# Replacing interface residues in a minibinder against a Streptomyces DUF7638 protein

Target, a DUF7638 domain-containing protein from an unclassified Streptomyces: MIGNRITSRKADGIRIPGTWRHAFIRNGGTFFLTDLVIYADGLIDCWGLVTVDEFEQKLRSGWVATDLPEGAEASAHDLASWKFSEPRTWLTPELLLAEVRDTIDQLNGRPDSTARCLAAVDVFLVDRTEDNRAAVHAAYLAIAKTQRRYALGDMDRKDWPDFERAG

Starting minibinder, the first reference: MREERRKEVKELIRELVSELLPKKKLIGNLDFMIELKELLSFLIEEGDVENVEERIEEFEREYAEEE

Computed backbone of the complex, before any changes:
Amino acid sequence: MIGNRITSRKADGIRIPGTWRHAFIRNGGTFFLTDLVIYADGLIDCWGLVTVDEFEQKLRSGWVATDLPEGAEASAHDLASWKFSEPRTWLTPELLLAEVRDTIDQLNGRPDSTARCLAAVDVFLVDRTEDNRAAVHAAYLAIAKTQRRYALGDMDRKDWPDFERAG
Amino acid sequence: MREERRKEVKELIRELVSELLPKKKLIGNLDFMIELKELLSFLIEEGDVENVEERIEEFEREYAEEE
């Protein structure tokens, strides 16, 4: 919840708003459950301030980890250490990256991926071209998977472009 | 003091989690551990020493499960 996870940093005398969430960072043989801070200027603090492109690279390399092997050693600094047994998650690198991008948009008062998809639907409903249909499909796929079922009410089918009906 | 209460909560969390995590099937669920860590961060900031154990147990119970 962004409202409960408010933070900020100073840059050149300016306060830049941010929000935190937690993620696993791989360091050596250990996975650290730690802060991931997303800022309105598009920088992410994941043990160092990086751009979205650099963050994507960290996800691709597994340094920001969304998948852990059986028996992986993990810790939350100064609170806990454990080993994973039967590791499982709904999270993927693509979902986390999408969440980061939406958070940056939200921090700036811009439409997030859900709002952009609904806008594309509105355009398509007025002008039913194949280009506009493809734009709806692309915008829908840009929504984090865990949020897609809320974005369009009862619409949960990628091959179904009709958004006039709740279902 | 607020800082002293935060330290007390951290100490209590250390004890509770060290006993709790090895015994729970949820330890393999990354999503659970991420959300648990978020709860722990709020508990530390709140400094509500008296209710830490109950709130962790309630969170765990509500998060369980699909088994």

All structures and outcomes here are computed, not measured in an assay.

## Variant 1

Carrying Arg14Ser/Met33Asp in the binder, the modelled complex appears far less stable than the reference. Arg14 originally forms a salt bridge with target Asp78, and Met33 rests against target Trp82 and Phe84. The variant cannot be placed reliably, but removing an ion pair and putting a charge against aromatic rings are both plausible costs.

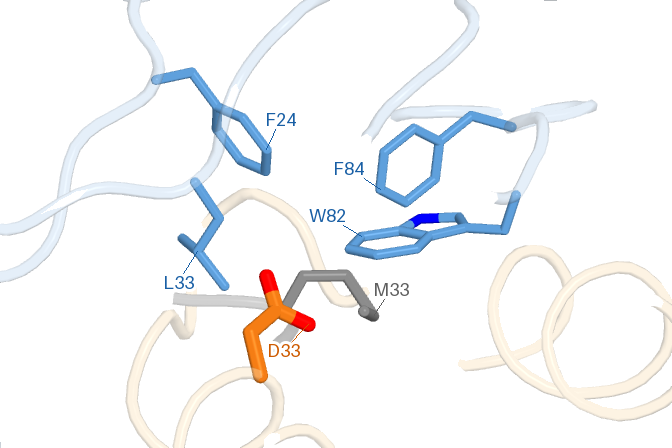
Met33Asp near target Trp82 and Phe84, with the old side chain gray, the new one orange and target residues blue. The close-ups each come from a single predicted structure, whose polar contacts are dashed; some don't hold up in repeat predictions, and the text doesn't count them.

## Variant 2

With Leu30Ala/Glu38Lys, predicted binding drops below the reference. Ala30 keeps the backbone hydrogen bond to target Arg88 and touches target Phe24 and Phe84, but no longer reaches Leu68, Pro87 or Thr89. Lys38 trades a salt bridge with target Arg5 for a hydrogen bond to target Asn4. A positive charge may sit poorly near that arginine.

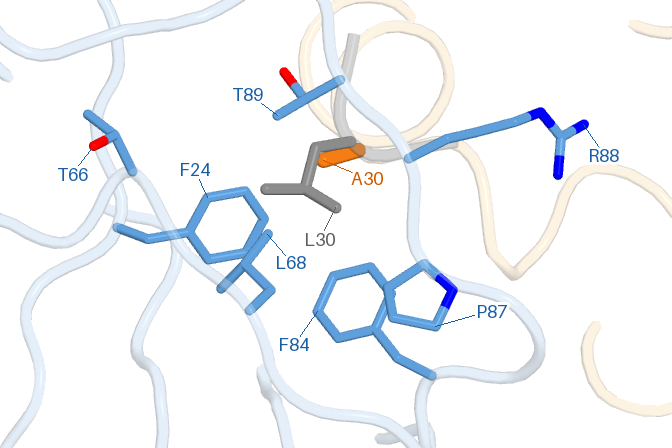
Leu30Ala among target Phe24, Leu68, Phe84 and Pro87.

## Variant 3

The affinity of Leu21Arg/Phe42Tyr is estimated to be lower than that of the reference. Arg21 gives up leucine's contact with target Trp82, while Tyr42 retains target Asn4 and Trp20 and adds Ile2 and Gly3. The lost hydrophobic packing may outweigh tyrosine's wider reach.

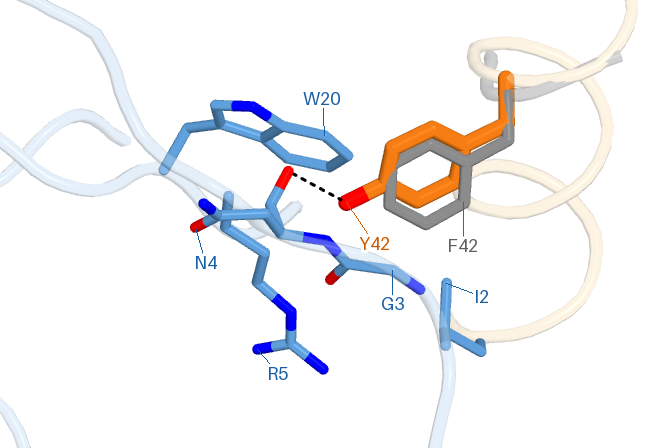
Phe42Tyr beside target Ile2, Gly3, Asn4 and Trp20.

## Variant 4

Ile34Met/Glu67Arg, set against the reference, is a weaker predicted binder. Met34 extends isoleucine's contacts with target His22 and Phe24 to Ala23 and Leu33. However, reversing the charge at binder position 67 removes a salt bridge with target Arg88, and binder Phe42 loses its packing. Either loss could contribute.

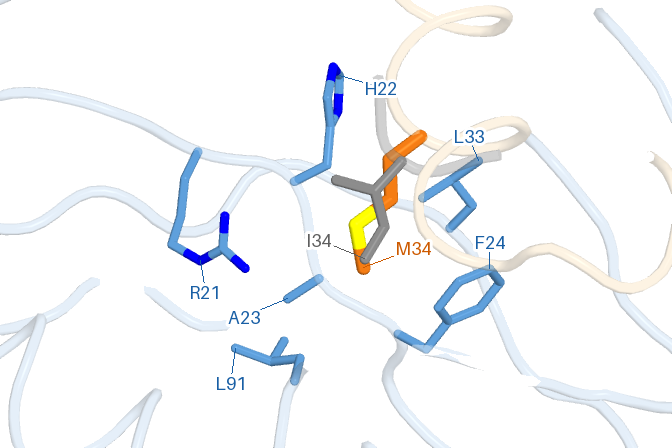
Ile34Met beside target His22, Ala23, Phe24 and Leu33.

## Variant 5

Gly28Ala/Ile44Leu is expected to bind far more loosely than the reference. Gly28 normally makes a backbone hydrogen bond with target Arg88, and Ile44 touches target Leu79. Glycine may allow a backbone shape or close approach that alanine hinders, though no dependable pose is available to check this.

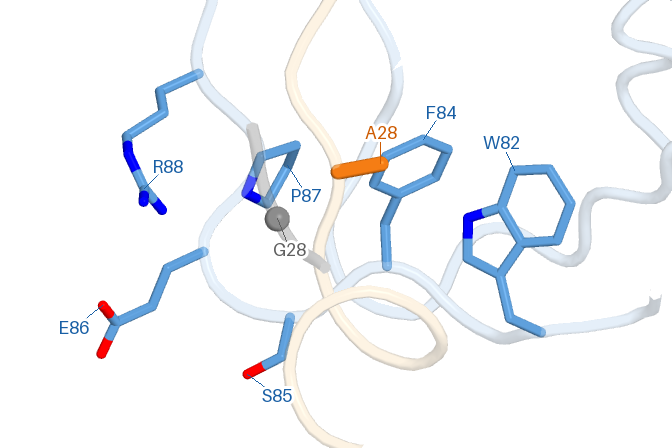
Gly28Ala, laid onto the reference pose, near target Phe84 through Arg88.

## Variant 6

With Lys37Tyr/Glu38Tyr, the computed complex looks much less stable than the reference. Both rings find target surface to lie on, but Lys37's hydrogen bond to target His22 and Glu38's salt bridge with target Arg5 disappear, as does binder Phe42's packing. Aromatic bulk seems a poor substitute for these polar pairings.

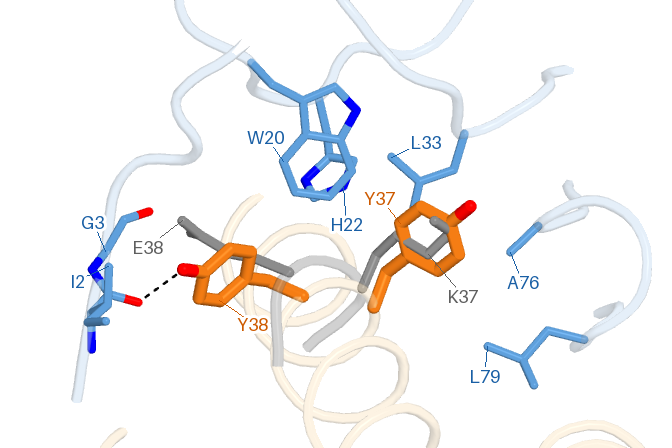
Lys37Tyr/Glu38Tyr among target Trp20, His22, Leu33 and Leu79.

## Variant 7

On introducing Lys25His/Ile44Phe, modelled binding falls sharply. In the reference, Lys25 only grazes target Arg88, while Ile44 sits against target Leu79. Phenylalanine might crowd that spot, but the variant's placement is too uncertain to show a cause.

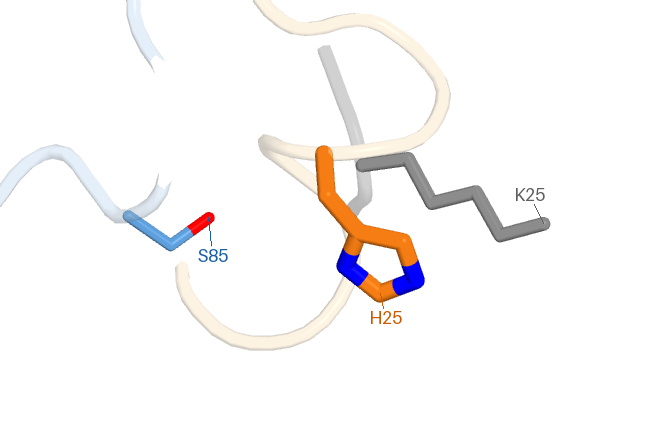
Lys25His near target Ser85.

## Variant 8

The estimated affinity of Arg14Lys/Ile34Lys is far below that of the reference. Lys14 preserves the salt bridge with target Asp78 but loses target Leu79. Lys34 still lies against target His22 and Phe24, so the cost may come from partly burying a charge where isoleucine fits.

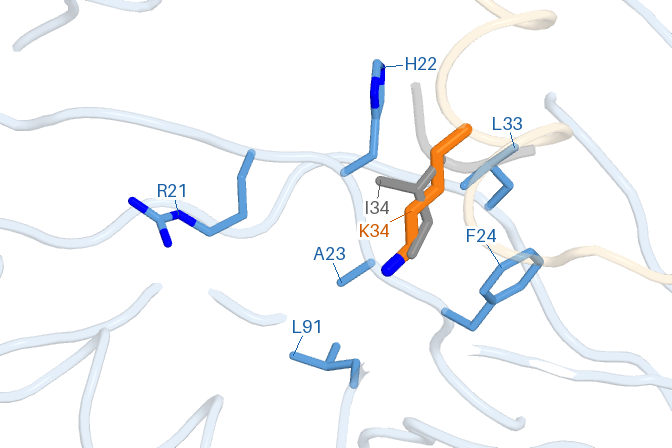
Ile34Lys beside target His22 and Phe24.

## Variant 9

Lys10Val/Gly28Trp is predicted to be a much weaker binder than the reference. Valine cannot reproduce Lys10's salt bridge with target Asp78, and tryptophan adds a large ring where Gly28 meets the target backbone. Crowding is a reasonable guess, although no trustworthy binding arrangement emerges.

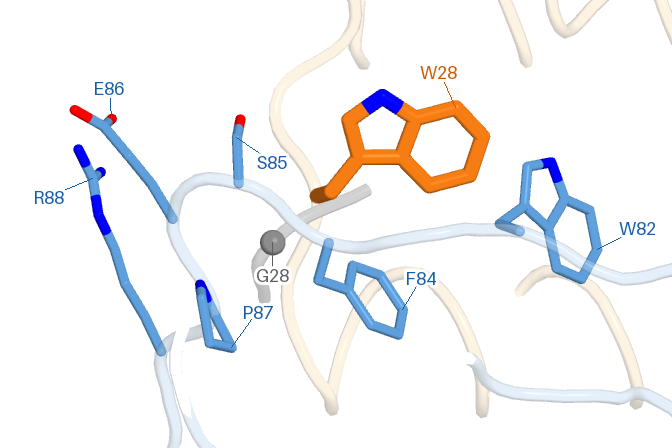
Gly28Trp near target Trp82 and Phe84 through Arg88.

## Variant 10

Lys10Gln/Ile27Phe is modelled as binding far less tightly than the reference. Phe27 keeps isoleucine's contact with target Trp82. Gln10 hydrogen-bonds to the backbone of target Asp78, but the salt bridges from binder positions 10 and 14 both vanish. This suggests that the aspartate prefers a positive partner, though the larger Phe27 may also matter.

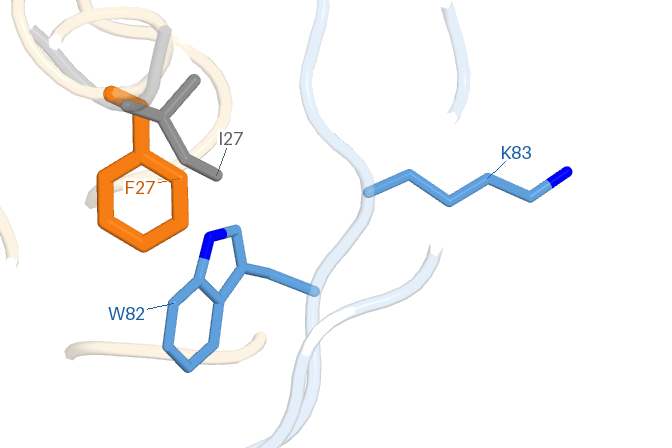
Ile27Phe beside target Trp82 and Lys83.

## Variant 11

Carrying Asn29His/Ser41Gly, the predicted complex appears less stable than the reference. His29 touches target Arg88 as asparagine does. Gly41 loses serine's faint contacts with target Trp20 and His22, and binder Lys37 and Ile44 leave target Leu79. Glycine may loosen the binder's third helix, which carries these residues.

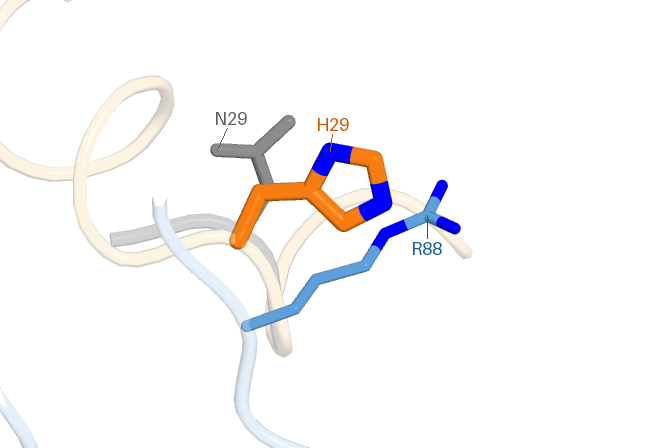
Asn29His beside target Arg88.

## Variant 12

With Leu21Lys/Asn29Asp, computed binding drops far below the reference. Asp29 gains a salt bridge with target Arg88, but Lys21 merely brushes target Trp82, and binder Asp31 stops packing against target Trp90. As in variant 3, a charged residue at position 21 seems to sacrifice useful hydrophobic contact.

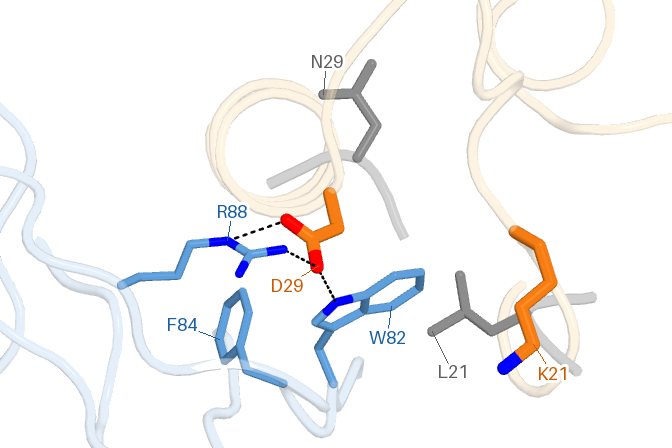
Leu21Lys/Asn29Asp near target Trp82, Phe84 and Arg88, with the old binder laid onto the new pose.

## Variant 13

The affinity of Leu30Val/Leu40Val is estimated to be higher than that of the reference. Val30 still fits among target Phe24, Leu68 and Phe84 and keeps its backbone bond to target Arg88. Val40 largely withdraws from target Leu79, which binder Val17 and Leu36 now touch. Shorter side chains may let the helices settle differently, though neither replacement can be credited alone. Both carry forward into the new reference.

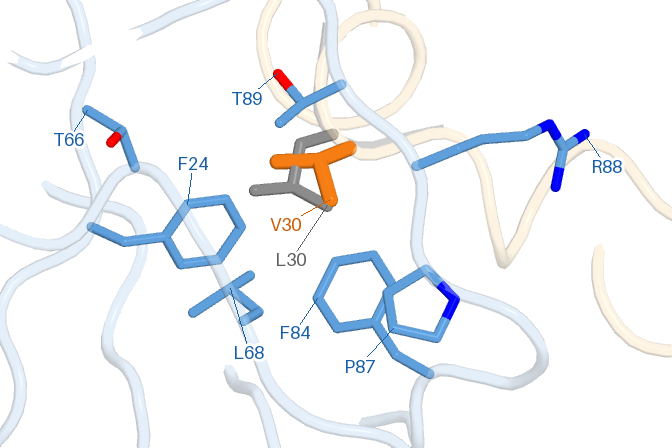
Leu30Val among target Phe24, Leu68, Phe84 and Arg88.

## Variant 14

Leu26Asp/Phe42Asp, set against this reference, is a weaker predicted binder. Asp26 gains a salt bridge with target Arg88, whereas Asp42 loses nearly all of phenylalanine's contact with target Asn4, Arg5 and Trp20. The new ion pair apparently cannot repay the missing aromatic packing.

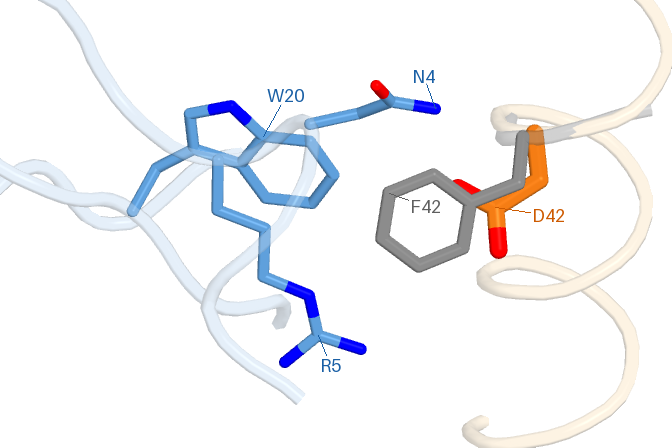
Phe42Asp beside target Asn4, Arg5 and Trp20.

## Variant 15

Lys10Arg/Val30Ala is expected to bind more tightly than the reference. Arg10 maintains the salt bridge with target Asp78. Ala30 retains only its packing against target Phe84 and its backbone bond to target Arg88, while binder Leu21 picks up target Ala80. These contacts do not clearly explain the gain. Both replacements join Val40 in the new reference.

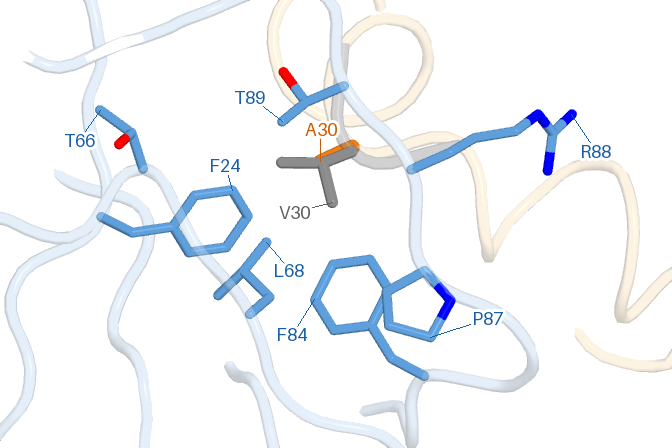
Val30Ala among target Phe24, Leu68, Phe84 and Arg88.

## Variant 16

With Met33Ile/Ile44Leu, the modelled complex appears far less stable than the reference. There, Met33 touches target Trp82 and Ile44 touches target Asp78, but the variant has no reliable pose. Both replacements preserve hydrophobic character, so side-chain shape probably matters at one or both positions.

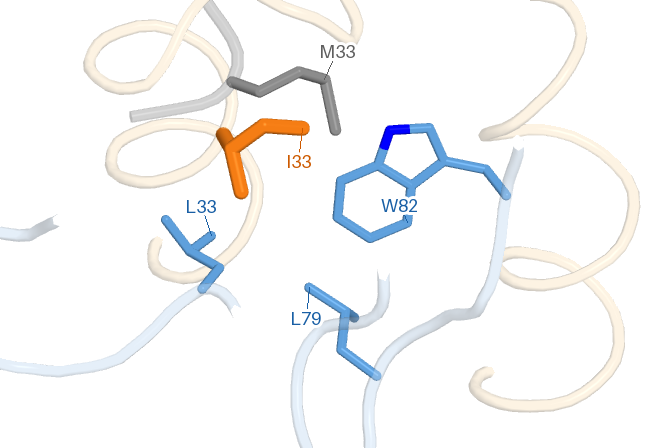
Met33Ile near target Leu33, Leu79 and Trp82.

## Variant 17

On introducing Leu21Arg/Glu38Gly, predicted binding falls far below the reference. Arg21 only skims target Ala80, and Gly38 loses the salt bridge with target Arg5 and most contact with target Trp20. Binder Gly28 also switches its backbone bond from target Arg88 to Ser85, suggesting a wider shift of the interface.

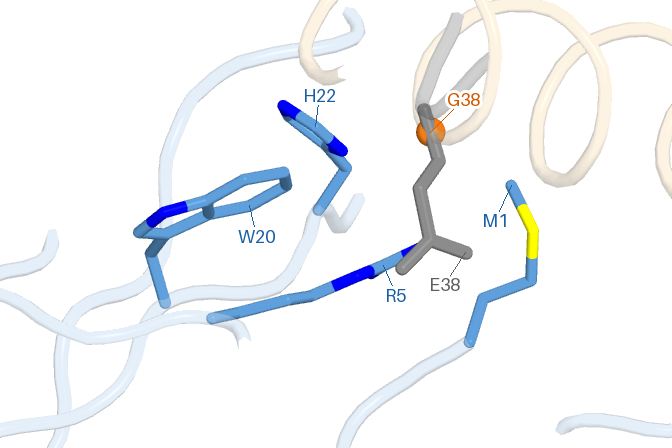
Glu38Gly near target Arg5, Trp20 and His22.

## Variant 18

The estimated affinity of Met33Ile/Val40Leu is much lower than that of the reference. Met33 and Val40 normally contact target Trp82 and Leu79, respectively, and the variant's contacts are uncertain. Because the starting design accommodates Leu40, suspicion falls on Ile33, shared with variant 16. Its branched side chain may fit less well than flexible methionine.

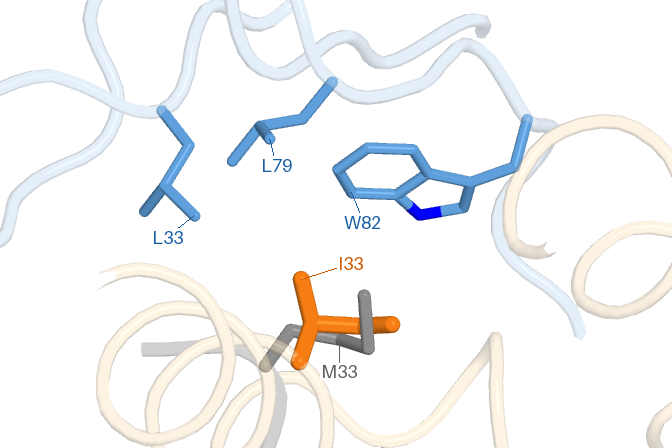
Met33Ile beside target Leu33, Leu79 and Trp82.

## The resulting design

The best design is variant 15, which carries Lys10Arg/Leu30Ala/Leu40Val relative to the start. It is predicted to bind far better than the starting minibinder, with a confidently modelled interface.

Its sequence: MREERRKEVRELIRELVSELLPKKKLIGNADFMIELKELVSFLIEEGDVENVEERIEEFEREYAEEE

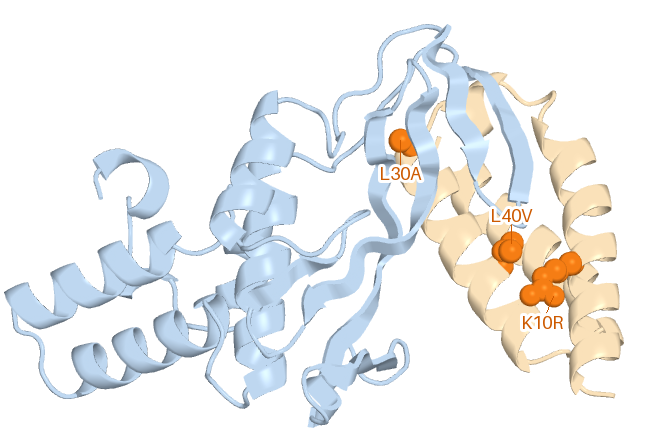
The whole final complex, with the target pale blue, the binder pale orange and Lys10Arg/Leu30Ala/Leu40Val as orange spheres.

## What this target wants from a binder

Every replacement comes paired with another, so preferences at single positions are inferences. Along the target strand from Leu79 to Phe84 and at target Phe24, the predictions favor nonpolar binder residues: Val17, Leu21, Ile27, Met33, Ile34 and Leu36. At binder positions 30 and 40, they favor combinations with side chains smaller than leucine.

Around this patch, they favor a positive residue at binder position 10 for target Asp78, Glu38 for target Arg5, Glu67 for target Arg88, Lys37 beside target His22, and Phe42 against target Trp20. Binder Gly28 and Ala30 hold the backbone of target Arg88, while Asp31, never varied, hydrogen-bonds to target Thr89 and Trp90.

The predictions disfavor variants that put charges at binder positions 21, 33, 34 or 42, enlarge Gly28, remove Glu38, or replace Met33 or Ile44, even conservatively. They favor preserving the existing hydrophobic fit over trading it for an extra salt bridge.